# Problems on a Nanobody Against a Bacterial Heme Oxygenase

Target, heme oxygenase from Burkholderiales (possibly one domain of it): MTLDVLTALRAATAQRHAELDTRTPLAAPEPDLRAYRNHLQLLEAWLAPIHAWLLAAPLPHLQRRDYLSLIQSDLAHPALQGVAAAPALADAEPWPQQESEAYRWGVAYVIEGSQLGGAVLYKHLRERLAPHPLEYLRGGGNPGPRWQQFLTALRGAVVTAPQIEDACRGARQAFDSLIALLNSSSEETAGRP
Binder, starting nanobody: QVQLQESGGGLVQAGDSLRLSCTTSGSTSNIANIGWFRQAPGEEREFGASIIKSGMTFYADSVKGRFTISRDNAKNTVYLQMNSLKAEDTAVYYCAAAKYAFTEAPDYFDYWGQGTQVTVSS

The predicted pose of the binder on its target:
Amino acid sequence: MTLDVLTALRAATAQRHAELDTRTPLAAPEPDLRAYRNHLQLLEAWLAPIHAWLLAAPLPHLQRRDYLSLIQSDLAHPALQGVAAAPALADAEPWPQQESEAYRWGVAYVIEGSQLGGAVLYKHLRERLAPHPLEYLRGGGNPGPRWQQFLTALRGAVVTAPQIEDACRGARQAFDSLIALLNSSSEETAGRP
Amino acid sequence: QVQLQESGGGLVQAGDSLRLSCTTSGSTSNIANIGWFRQAPGEEREFGASIIKSGMTFYADSVKGRFTISRDNAKNTVYLQMNSLKAEDTAVYYCAAAKYAFTEAPDYFDYWGQGTQVTVSS
């Protein structure tokens, strides 16, 4: 079997990815602006601790993009003024400081890979959700070149079997963090009088 | 493993309609996205349309408004209704399945049918 970190990451996260594809707010059949607001609130709570954690030990050769600022800007957009207010979600659990660089690459894989799905959603939702600009989903436009640059850096940094195992642990944890937020959000909604 | 079987291709006139079917079988629990790609001679496979578990549908700009993808879960079948066919729709149409809901990239589709020819004469 050829060691390739991308093949390993896809295998390690396939079930978690499948679960999220049905459970995130934009997975609904006909998402509206309320679904987009809910989706952004989920991602904000998820990314806030990851963003701070990755800033504390930046990955070499990874061009950073501030997804959290894009989410926050979209949440503040006037097109959402007609959407009923909802309480902010509590942030996800903090991330462990004593993890390898490869583990951090695995977490970054989940963040950067989600941008490919966001671009697909942007293309198909931009008319439905107009006039909201959907800047988080749009990202920087065409995600392909950035994704290829990310894969090149990932494959250069995560090469050995122990490194690949660490990256898979990080990627699973990134998905598990998001799933935990979904579980907590569902329990709060079900418990409300 | 997942098996995909296309049917419904053929020769039609410009302006006509045609419905393609894709029947899925095997270990389908991890399949999140089933769709159609097409490949004209000498060209790369091009995304056409797909439907995900939630029912959300996705269309390439070139077919939006003319093609409709739908699903019958009882028959394990995905349909592509193709209306107002044009000569440029001539291609081999492939059914494909992916484990990720939000992708149009062929590299992310793990399972492929054998293809069915659609020819639109003017």
């Amino acid at each position: 079997m050829t060691l390739d970190v991308l093949t390993a990451l896809r295998a390690a996260t396939a079930q978690r990815h499948a679960e999220l594809d049905t459970r995130t707010p934009l997975a609904a059949p006909e998402p509206d602006l309320r679904a987009y607001r809910n989706h952004l609130q989920l991602l904000e709570a998820w990314l806030a601790p990851i963003h701070a954690w990755l800033l504390a030990a930046p990955l070499p050769h990874l061009q950073r993009r501030d997804y959290l600022s894009l989410i926050q800007s979209d949440l503040a957009h006037p097109a959402l003024q007609g959407v009923a207010a909802a309480p902010a979600l509590a942030d996800a659990e903090p991330w462990p400081q004593q993890e390898s660089e490869a583990y951090r690459w695995g977490v970054a894989y989940v963040i950067e890979g989600s941008q490919l799905g966001g671009a697909v959603l942007y293309k198909h939702l931009r008319e439905r959700l107009a006039p909201h600009p959907l800047e988080y989903l749009r990202g920087g436009g065409n995600p392909g070149p950035r994704w290829q640059q990310f894969l090149t850096a990932l494959r250069g940094a995560v090469v050995t079997a122990p490194q690949i195992e660490d990256a898979c642990r990080g990627a699973r944890q990134a998905f598990d963090s998001l799933i935990a937020l979904l579980n907590s959000s569902s329990e709060e909604t079900a418990g409300r009088p | 493993q997942v098996q995909l079987q296309e049917s419904g291709g053929g020769l039609v006139q410009a302006g006509d309609s045609l419905r393609l079917s894709c029947t899925t079988s095997g270990s389908t629990s991890n399949i999140a996205n089933i769709g159609w790609f097409r490949q004209a001679p000498g060209e790369e496979r091009e995304f056409g349309a797909s439907i995900i578990k939630s029912g959300m549908t996705f269309y390439a700009d070139s077919v939006k408004g003319r093609f409709t993808i739908s699903r019958d879960n009882a028959k394990n079948t995905v349909y592509l209704q193709m209306n107002s066919l044009k000569a440029e729709d001539t291609a081999v149409y492939y059914c494909a399945a992916a484990k990720y809901a939000f992708t149009e990239a062929p590299d992310y589709f793990d399972y492929w049918g054998q293809g069915t020819q659609v020819t639109v004469s003017s």

Numbering runs sequentially along each chain as shown, not by an antibody scheme. Heme oxygenases break down heme. Structures and outcomes here are all computed, not measured: each reported effect rests on how a structure prediction model scores the interface. Whether any of these designs really binds is unknown.

The site on the target is mostly helical. One part, around Ala18, Asp21, Thr22 and Ala27, lies near a nonpolar patch formed by Gly117, Val120 and Leu121. Beside that patch is a charged stretch: Lys123, His124 and Glu127. Loop residues Pro29 and Pro31 add a further nonpolar edge.

In the starting model, the binder's CDR3 supplies Tyr100, Ala101, Phe102, Glu104 and Tyr108. CDR2 supplies Ser54, Met56 and Phe58, and framework Lys64 pairs with the target's Glu127. Each problem makes one edit to the parent sequence, the best design so far.

## 1. Glu104 to Tyr

In the parent sequence, Glu104 in CDR3 forms a salt bridge with the target's Lys123 and packs against Val120. Is the Glu104 to Tyr variant a better binder than the parent sequence?

Prediction: No, it is a much poorer binder. The model finds no reliable placement for Tyr104, so its new contacts cannot be read. A likely reason is that tyrosine has no negative charge to offer Lys123. The parent sequence stays as it was.

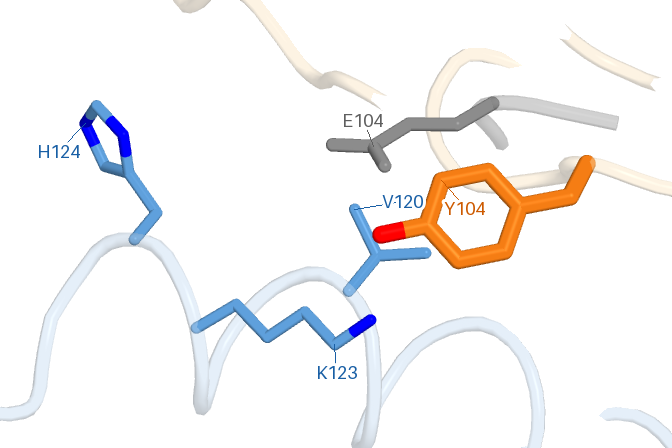
Glu104 to Tyr, with the old side chain in gray, the new one in orange and target residues Val120, Lys123 and His124 in blue. Only one of the repeated predictions is pictured each time, with dashes for its possible hydrogen bonds; the discussion ignores those that don't recur across predictions.

## 2. Lys99 to Tyr

Lys99, in CDR3, makes only slight contact with the target's Asp21. Is replacing it with tyrosine worth it?

Prediction: Not for binding; no real change is expected. Tyr99 finds no lasting contact with the target. The model also loses the Lys64 salt bridge to Glu127 and the packing of Phe102 on Asp21, yet the outcome hardly moves, and the contacts do not explain why. The parent sequence is kept.

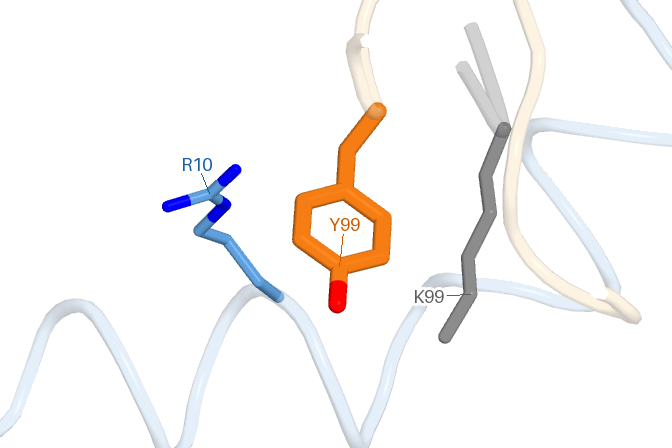
Lys99 to Tyr, with target residue Arg10.

## 3. Phe58 to Asp

Phe58, in CDR2, packs against the target's Val120 and His124. If you tried aspartate here, what outcome for binding would you anticipate?

Prediction: A decline. The variant has no dependable modelled pose, so no new contacts can be assigned. The probable cause is the swap of a large aromatic side chain for a small charged one that cannot replace its nonpolar packing. The parent sequence is unchanged.

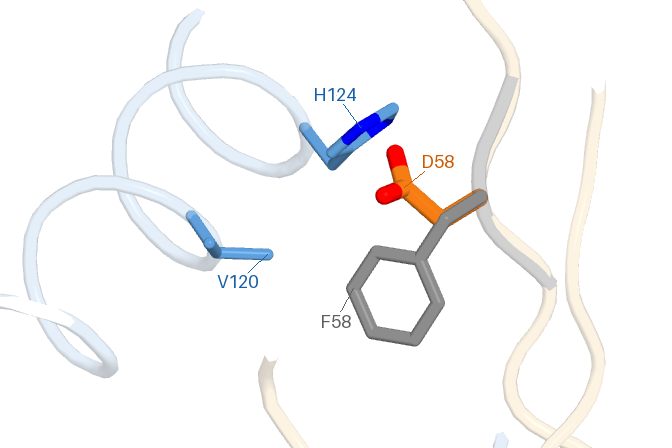
Phe58 to Asp, the variant laid onto the earlier design's pose, with target residues Val120 and His124.

## 4. Glu104 to Asp

Glu104 still packs on the target's Val120 and pairs with Lys123. Aspartate carries the same charge on a side chain one carbon shorter. Gain, loss or no change?

Prediction: Gain, and a large one. Asp104 keeps the salt bridge to Lys123 and adds a hydrogen bond to His124. Elsewhere, Phe58 loses its packing on Val120, Phe102 on Asp21 and Tyr108 on Arg10. The shorter acid probably suits this spot better, since it engages both Lys123 and His124. This variant becomes the parent sequence.

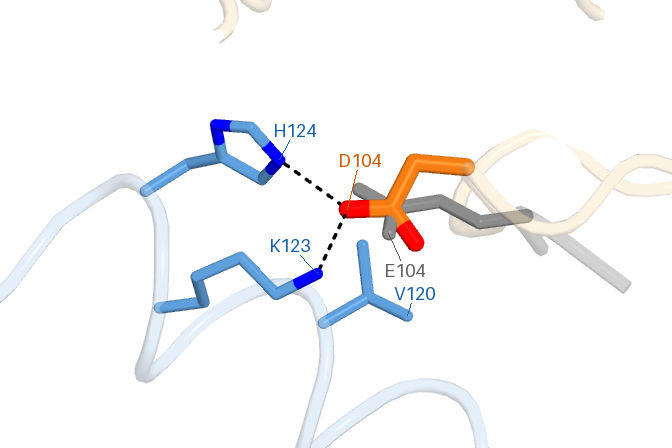
Glu104 to Asp, with target residues Val120, Lys123 and His124.

## 5. Ala32 to Gln

Ala32, in CDR1, only grazes the target's Asp21. Does glutamine at this position make a better binder than the parent sequence?

Prediction: Yes, it is the better binder. Gln32 packs on the target's Ala18, while Met56 gives up its contact with Leu121. The gain plausibly comes from the longer side chain, which reaches a surface that alanine leaves uncovered. Gln32 is carried forward.

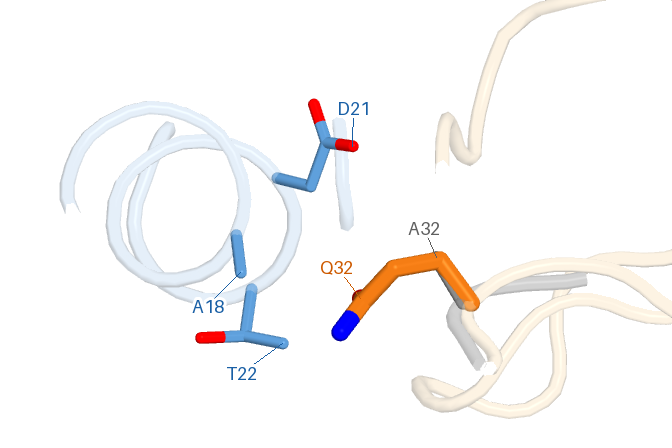
Ala32 to Gln, with target residues Ala18, Asp21 and Thr22.

## 6. Phe102 to Met

Phe102, in CDR3, packs on the target's Ala27, Gly117 and Leu121. Methionine is also large and nonpolar, but flexible and without a ring. Is it worth trying?

Prediction: Probably not; binding is predicted to fall. Met102 touches the same three residues, and Met56 even regains Leu121, so the contact list does not account for the loss. One possible reason is that methionine lacks the aromatic ring. The parent sequence stands.

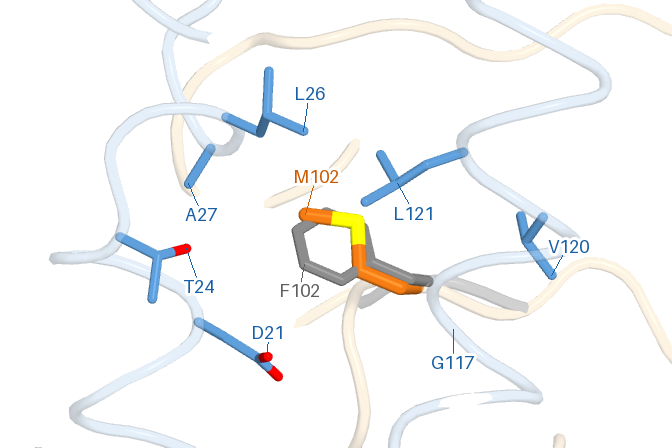
Phe102 to Met, with target residues Asp21, Thr24, Leu26, Ala27, Gly117, Val120 and Leu121.

## 7. Phe102 to Pro

The same phenylalanine, resting on Ala27, Gly117 and Leu121 of the target, is now replaced by proline. What outcome for binding would you anticipate?

Prediction: A marked decline. No trustworthy pose emerges for Pro102, so its contacts are unknown. Proline is much smaller than phenylalanine and has no aromatic ring, which probably leaves the nonpolar patch poorly filled. The edit is not kept.

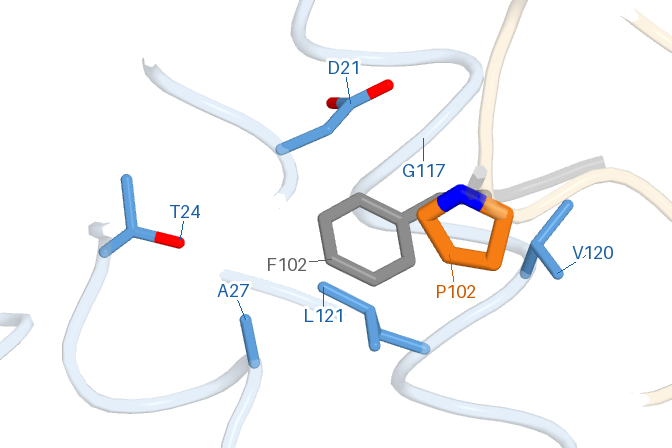
Phe102 to Pro, the variant laid onto the earlier design's pose, with target residues Asp21, Thr24, Ala27, Gly117, Val120 and Leu121.

## 8. Phe102 to Ile

Isoleucine is nonpolar too, but branched and smaller than the phenylalanine that covers Ala27, Gly117 and Leu121 on the target. Gain, loss or no change?

Prediction: Loss, and a large one. Ile102 still packs on Gly117 and Leu121 and picks up Val120, but it drops Ala27. The salt bridge between Lys64 and Glu127 also disappears. Being nonpolar is apparently not enough here; the size and ring of phenylalanine seem to matter. The parent sequence remains.

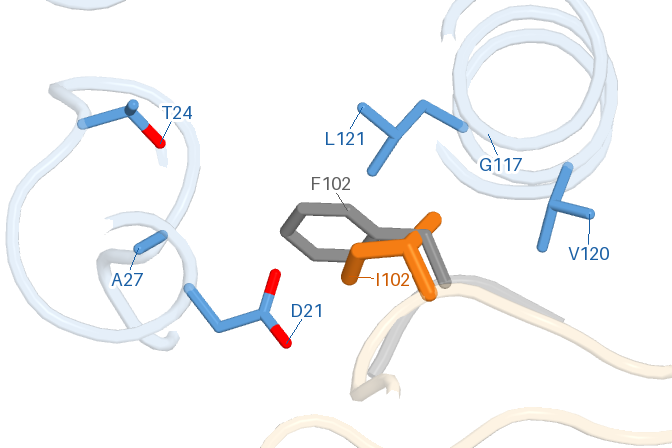
Phe102 to Ile, with target residues Asp21, Thr24, Ala27, Gly117, Val120 and Leu121.

## 9. Gln32 to Asn

Gln32 packs on the target's Ala18. Asparagine has the same amide group on a side chain one carbon shorter. Is this variant a better binder than the parent sequence?

Prediction: No, it is a poorer binder. Asn32 makes only marginal contact with Ala18, Asp21 and Thr22. The likely reason is reach: the amide is still there, but the shorter side chain does not pack firmly. Gln32 stays.

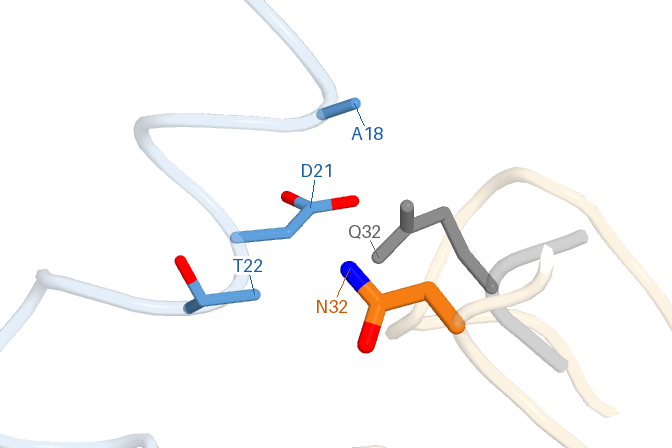
Gln32 to Asn, with target residues Ala18, Asp21 and Thr22.

## 10. Tyr59 to Ser

Tyr59, in CDR2, hydrogen-bonds to the target's His124 through its backbone, not its side chain. Is changing it to serine worth it?

Prediction: Not for binding; about the same result is expected. Ser59 keeps the backbone hydrogen bond to His124. That fits the idea that the tyrosine side chain adds little here. The parent sequence keeps Tyr59.

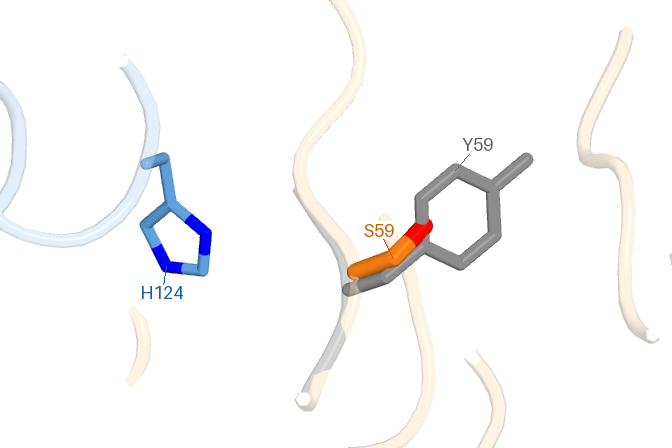
Tyr59 to Ser, with target residue His124.

## 11. Ser54 to Thr

Ser54, in CDR2, uses its side chain to hydrogen-bond to the backbone of the target's Ala27. Threonine keeps the hydroxyl and adds a methyl group. What would you anticipate?

Prediction: An improvement. Thr54 keeps the hydrogen bond and also packs on Thr22 and Ala27. The extra methyl group probably supplies that packing at no cost to the polar contact. Thr54 joins the parent sequence.

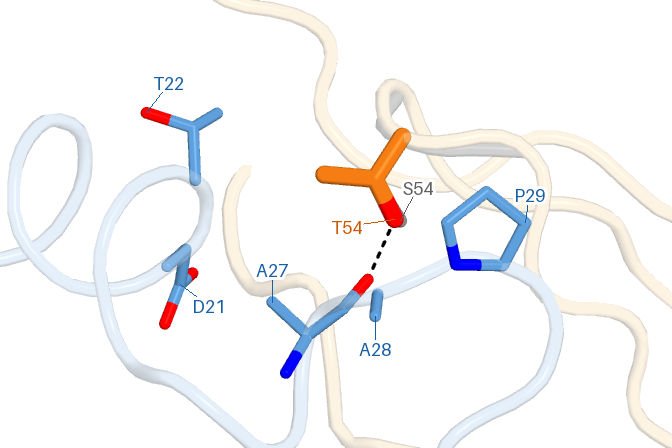
Ser54 to Thr, with target residues Asp21, Thr22, Ala27, Ala28 and Pro29.

## 12. Asp104 to Tyr

Asp104 now packs on the target's Val120, pairs with Lys123 and hydrogen-bonds to His124. Gain, loss or no change from tyrosine?

Prediction: Loss, and a large one. Tyr104 retains only Val120. Nearby CDR2 contacts rearrange: Met56, Thr57 and Phe58 gain some, while Lys53, Met56 and Tyr59 lose others. The missing negative charge opposite Lys123 is the likeliest reason. Asp104 stays.

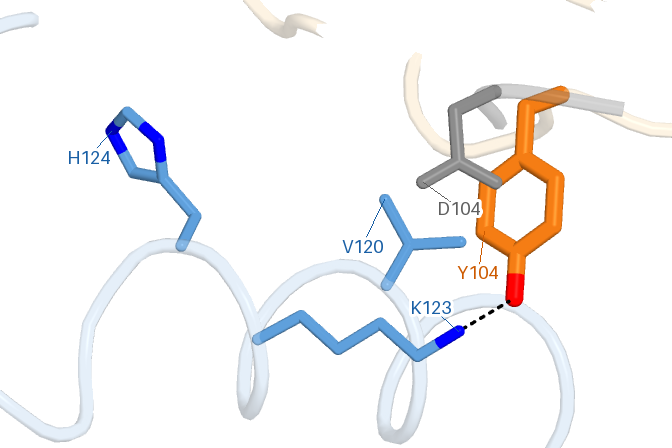
Asp104 to Tyr, with target residues Val120, Lys123 and His124.

## 13. Tyr59 to Ser, with Thr54 present

The edit from problem 10 returns in a parent sequence that now carries Thr54. Tyr59 again offers His124 a backbone hydrogen bond. Is the variant a better binder this time?

Prediction: No, the two are on par. Ser59 makes the same backbone hydrogen bond, again suggesting that this contact does not depend on the tyrosine side chain. The parent sequence is unchanged.

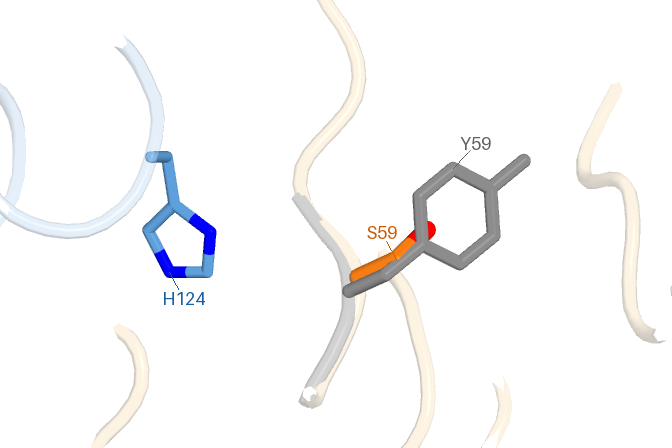
Tyr59 to Ser in the later parent sequence, with target residue His124.

## 14. Phe58 to Tyr

Phe58 packs on the target's His124. Tyrosine keeps the ring and adds a hydroxyl. Is it worth it?

Prediction: Probably not; binding is predicted to fall. Tyr58 still packs on His124, and Phe47 and Met56 gain contacts with His124 and Leu125. However, the binder's Asp61 now sits close to the target's Glu127, and two like charges repel, which may contribute to the loss. Phe58 is retained.

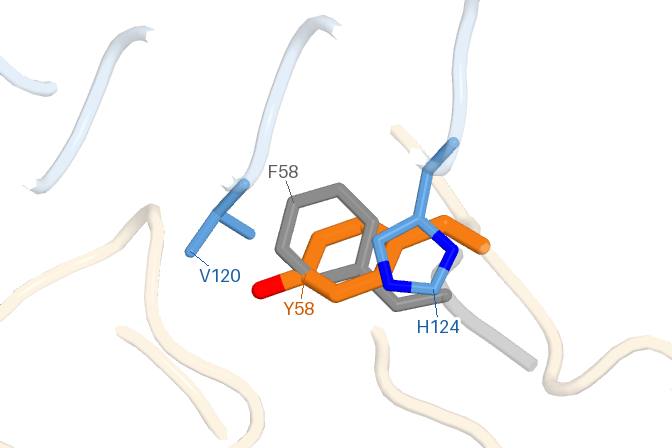
Phe58 to Tyr, with target residues Val120 and His124.

## 15. Asp104 to Glu

This edit restores the starting residue at position 104, now alongside Gln32 and Thr54. Asp104 touches the target's Val120, Lys123 and His124. What would you anticipate?

Prediction: A steep decline. Glu104 keeps Val120 and the salt bridge to Lys123 but loses the hydrogen bond to His124. Tyr59's backbone bond to His124 goes too, although Phe58 gains Val120 and Tyr108 gains Trp147. Charge alone seems insufficient; the shorter acid is probably the better fit. Asp104 stays.

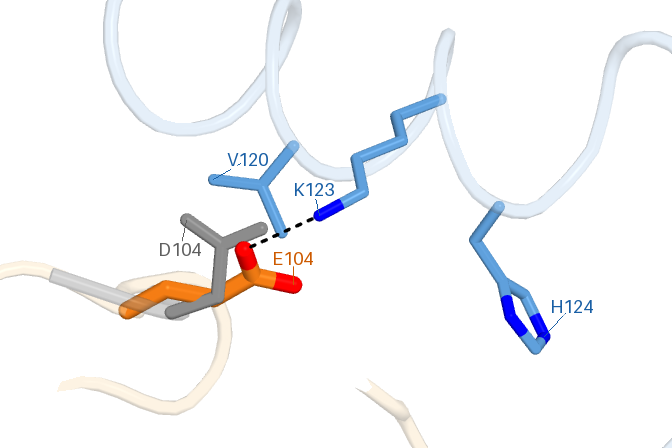
Asp104 to Glu, with target residues Val120, Lys123 and His124.

## The final design

The best design carries three edits, Ala32 to Gln, Ser54 to Thr and Glu104 to Asp, and is predicted to bind far better than the start.

Final nanobody: QVQLQESGGGLVQAGDSLRLSCTTSGSTSNIQNIGWFRQAPGEEREFGASIIKTGMTFYADSVKGRFTISRDNAKNTVYLQMNSLKAEDTAVYYCAAAKYAFTDAPDYFDYWGQGTQVTVSS

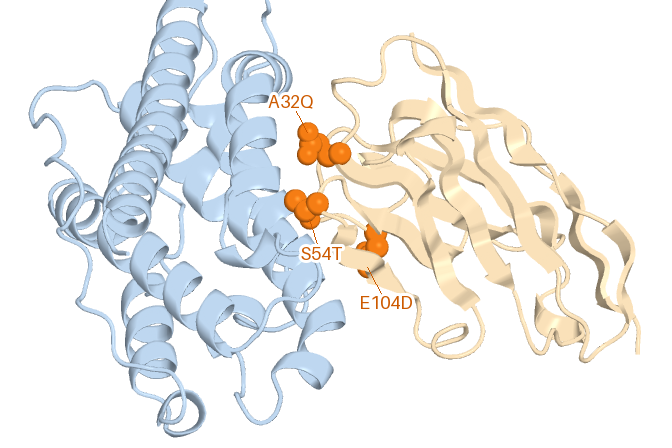
The whole final complex, target in pale blue and binder in pale orange, with side chains that differ from the start as orange spheres.

## What this target wants from a binder

The predictions favor a short acid at position 104, facing Lys123 and His124. Aspartate beats glutamate in both backgrounds tried, and tyrosine does badly in both. Position 102 favors phenylalanine over the nonpolar patch at Ala27, Gly117 and Leu121; methionine, isoleucine and proline all fall short, so avoid trading the ring for just any nonpolar side chain. Position 58 also favors phenylalanine, beside His124: avoid aspartate, and do not assume tyrosine is equivalent.

At the other end of the site, position 32 favors a side chain long enough to pack on Ala18, as glutamine does and asparagine does not. Position 54 favors a hydroxyl for the Ala27 backbone plus a methyl group for packing. Positions 59 and 99 tolerate the edits tried, with no predicted gain. Met56, Lys64, Tyr100 and Ala101 also touch the target in the final model, but they were never varied, so their importance remains open.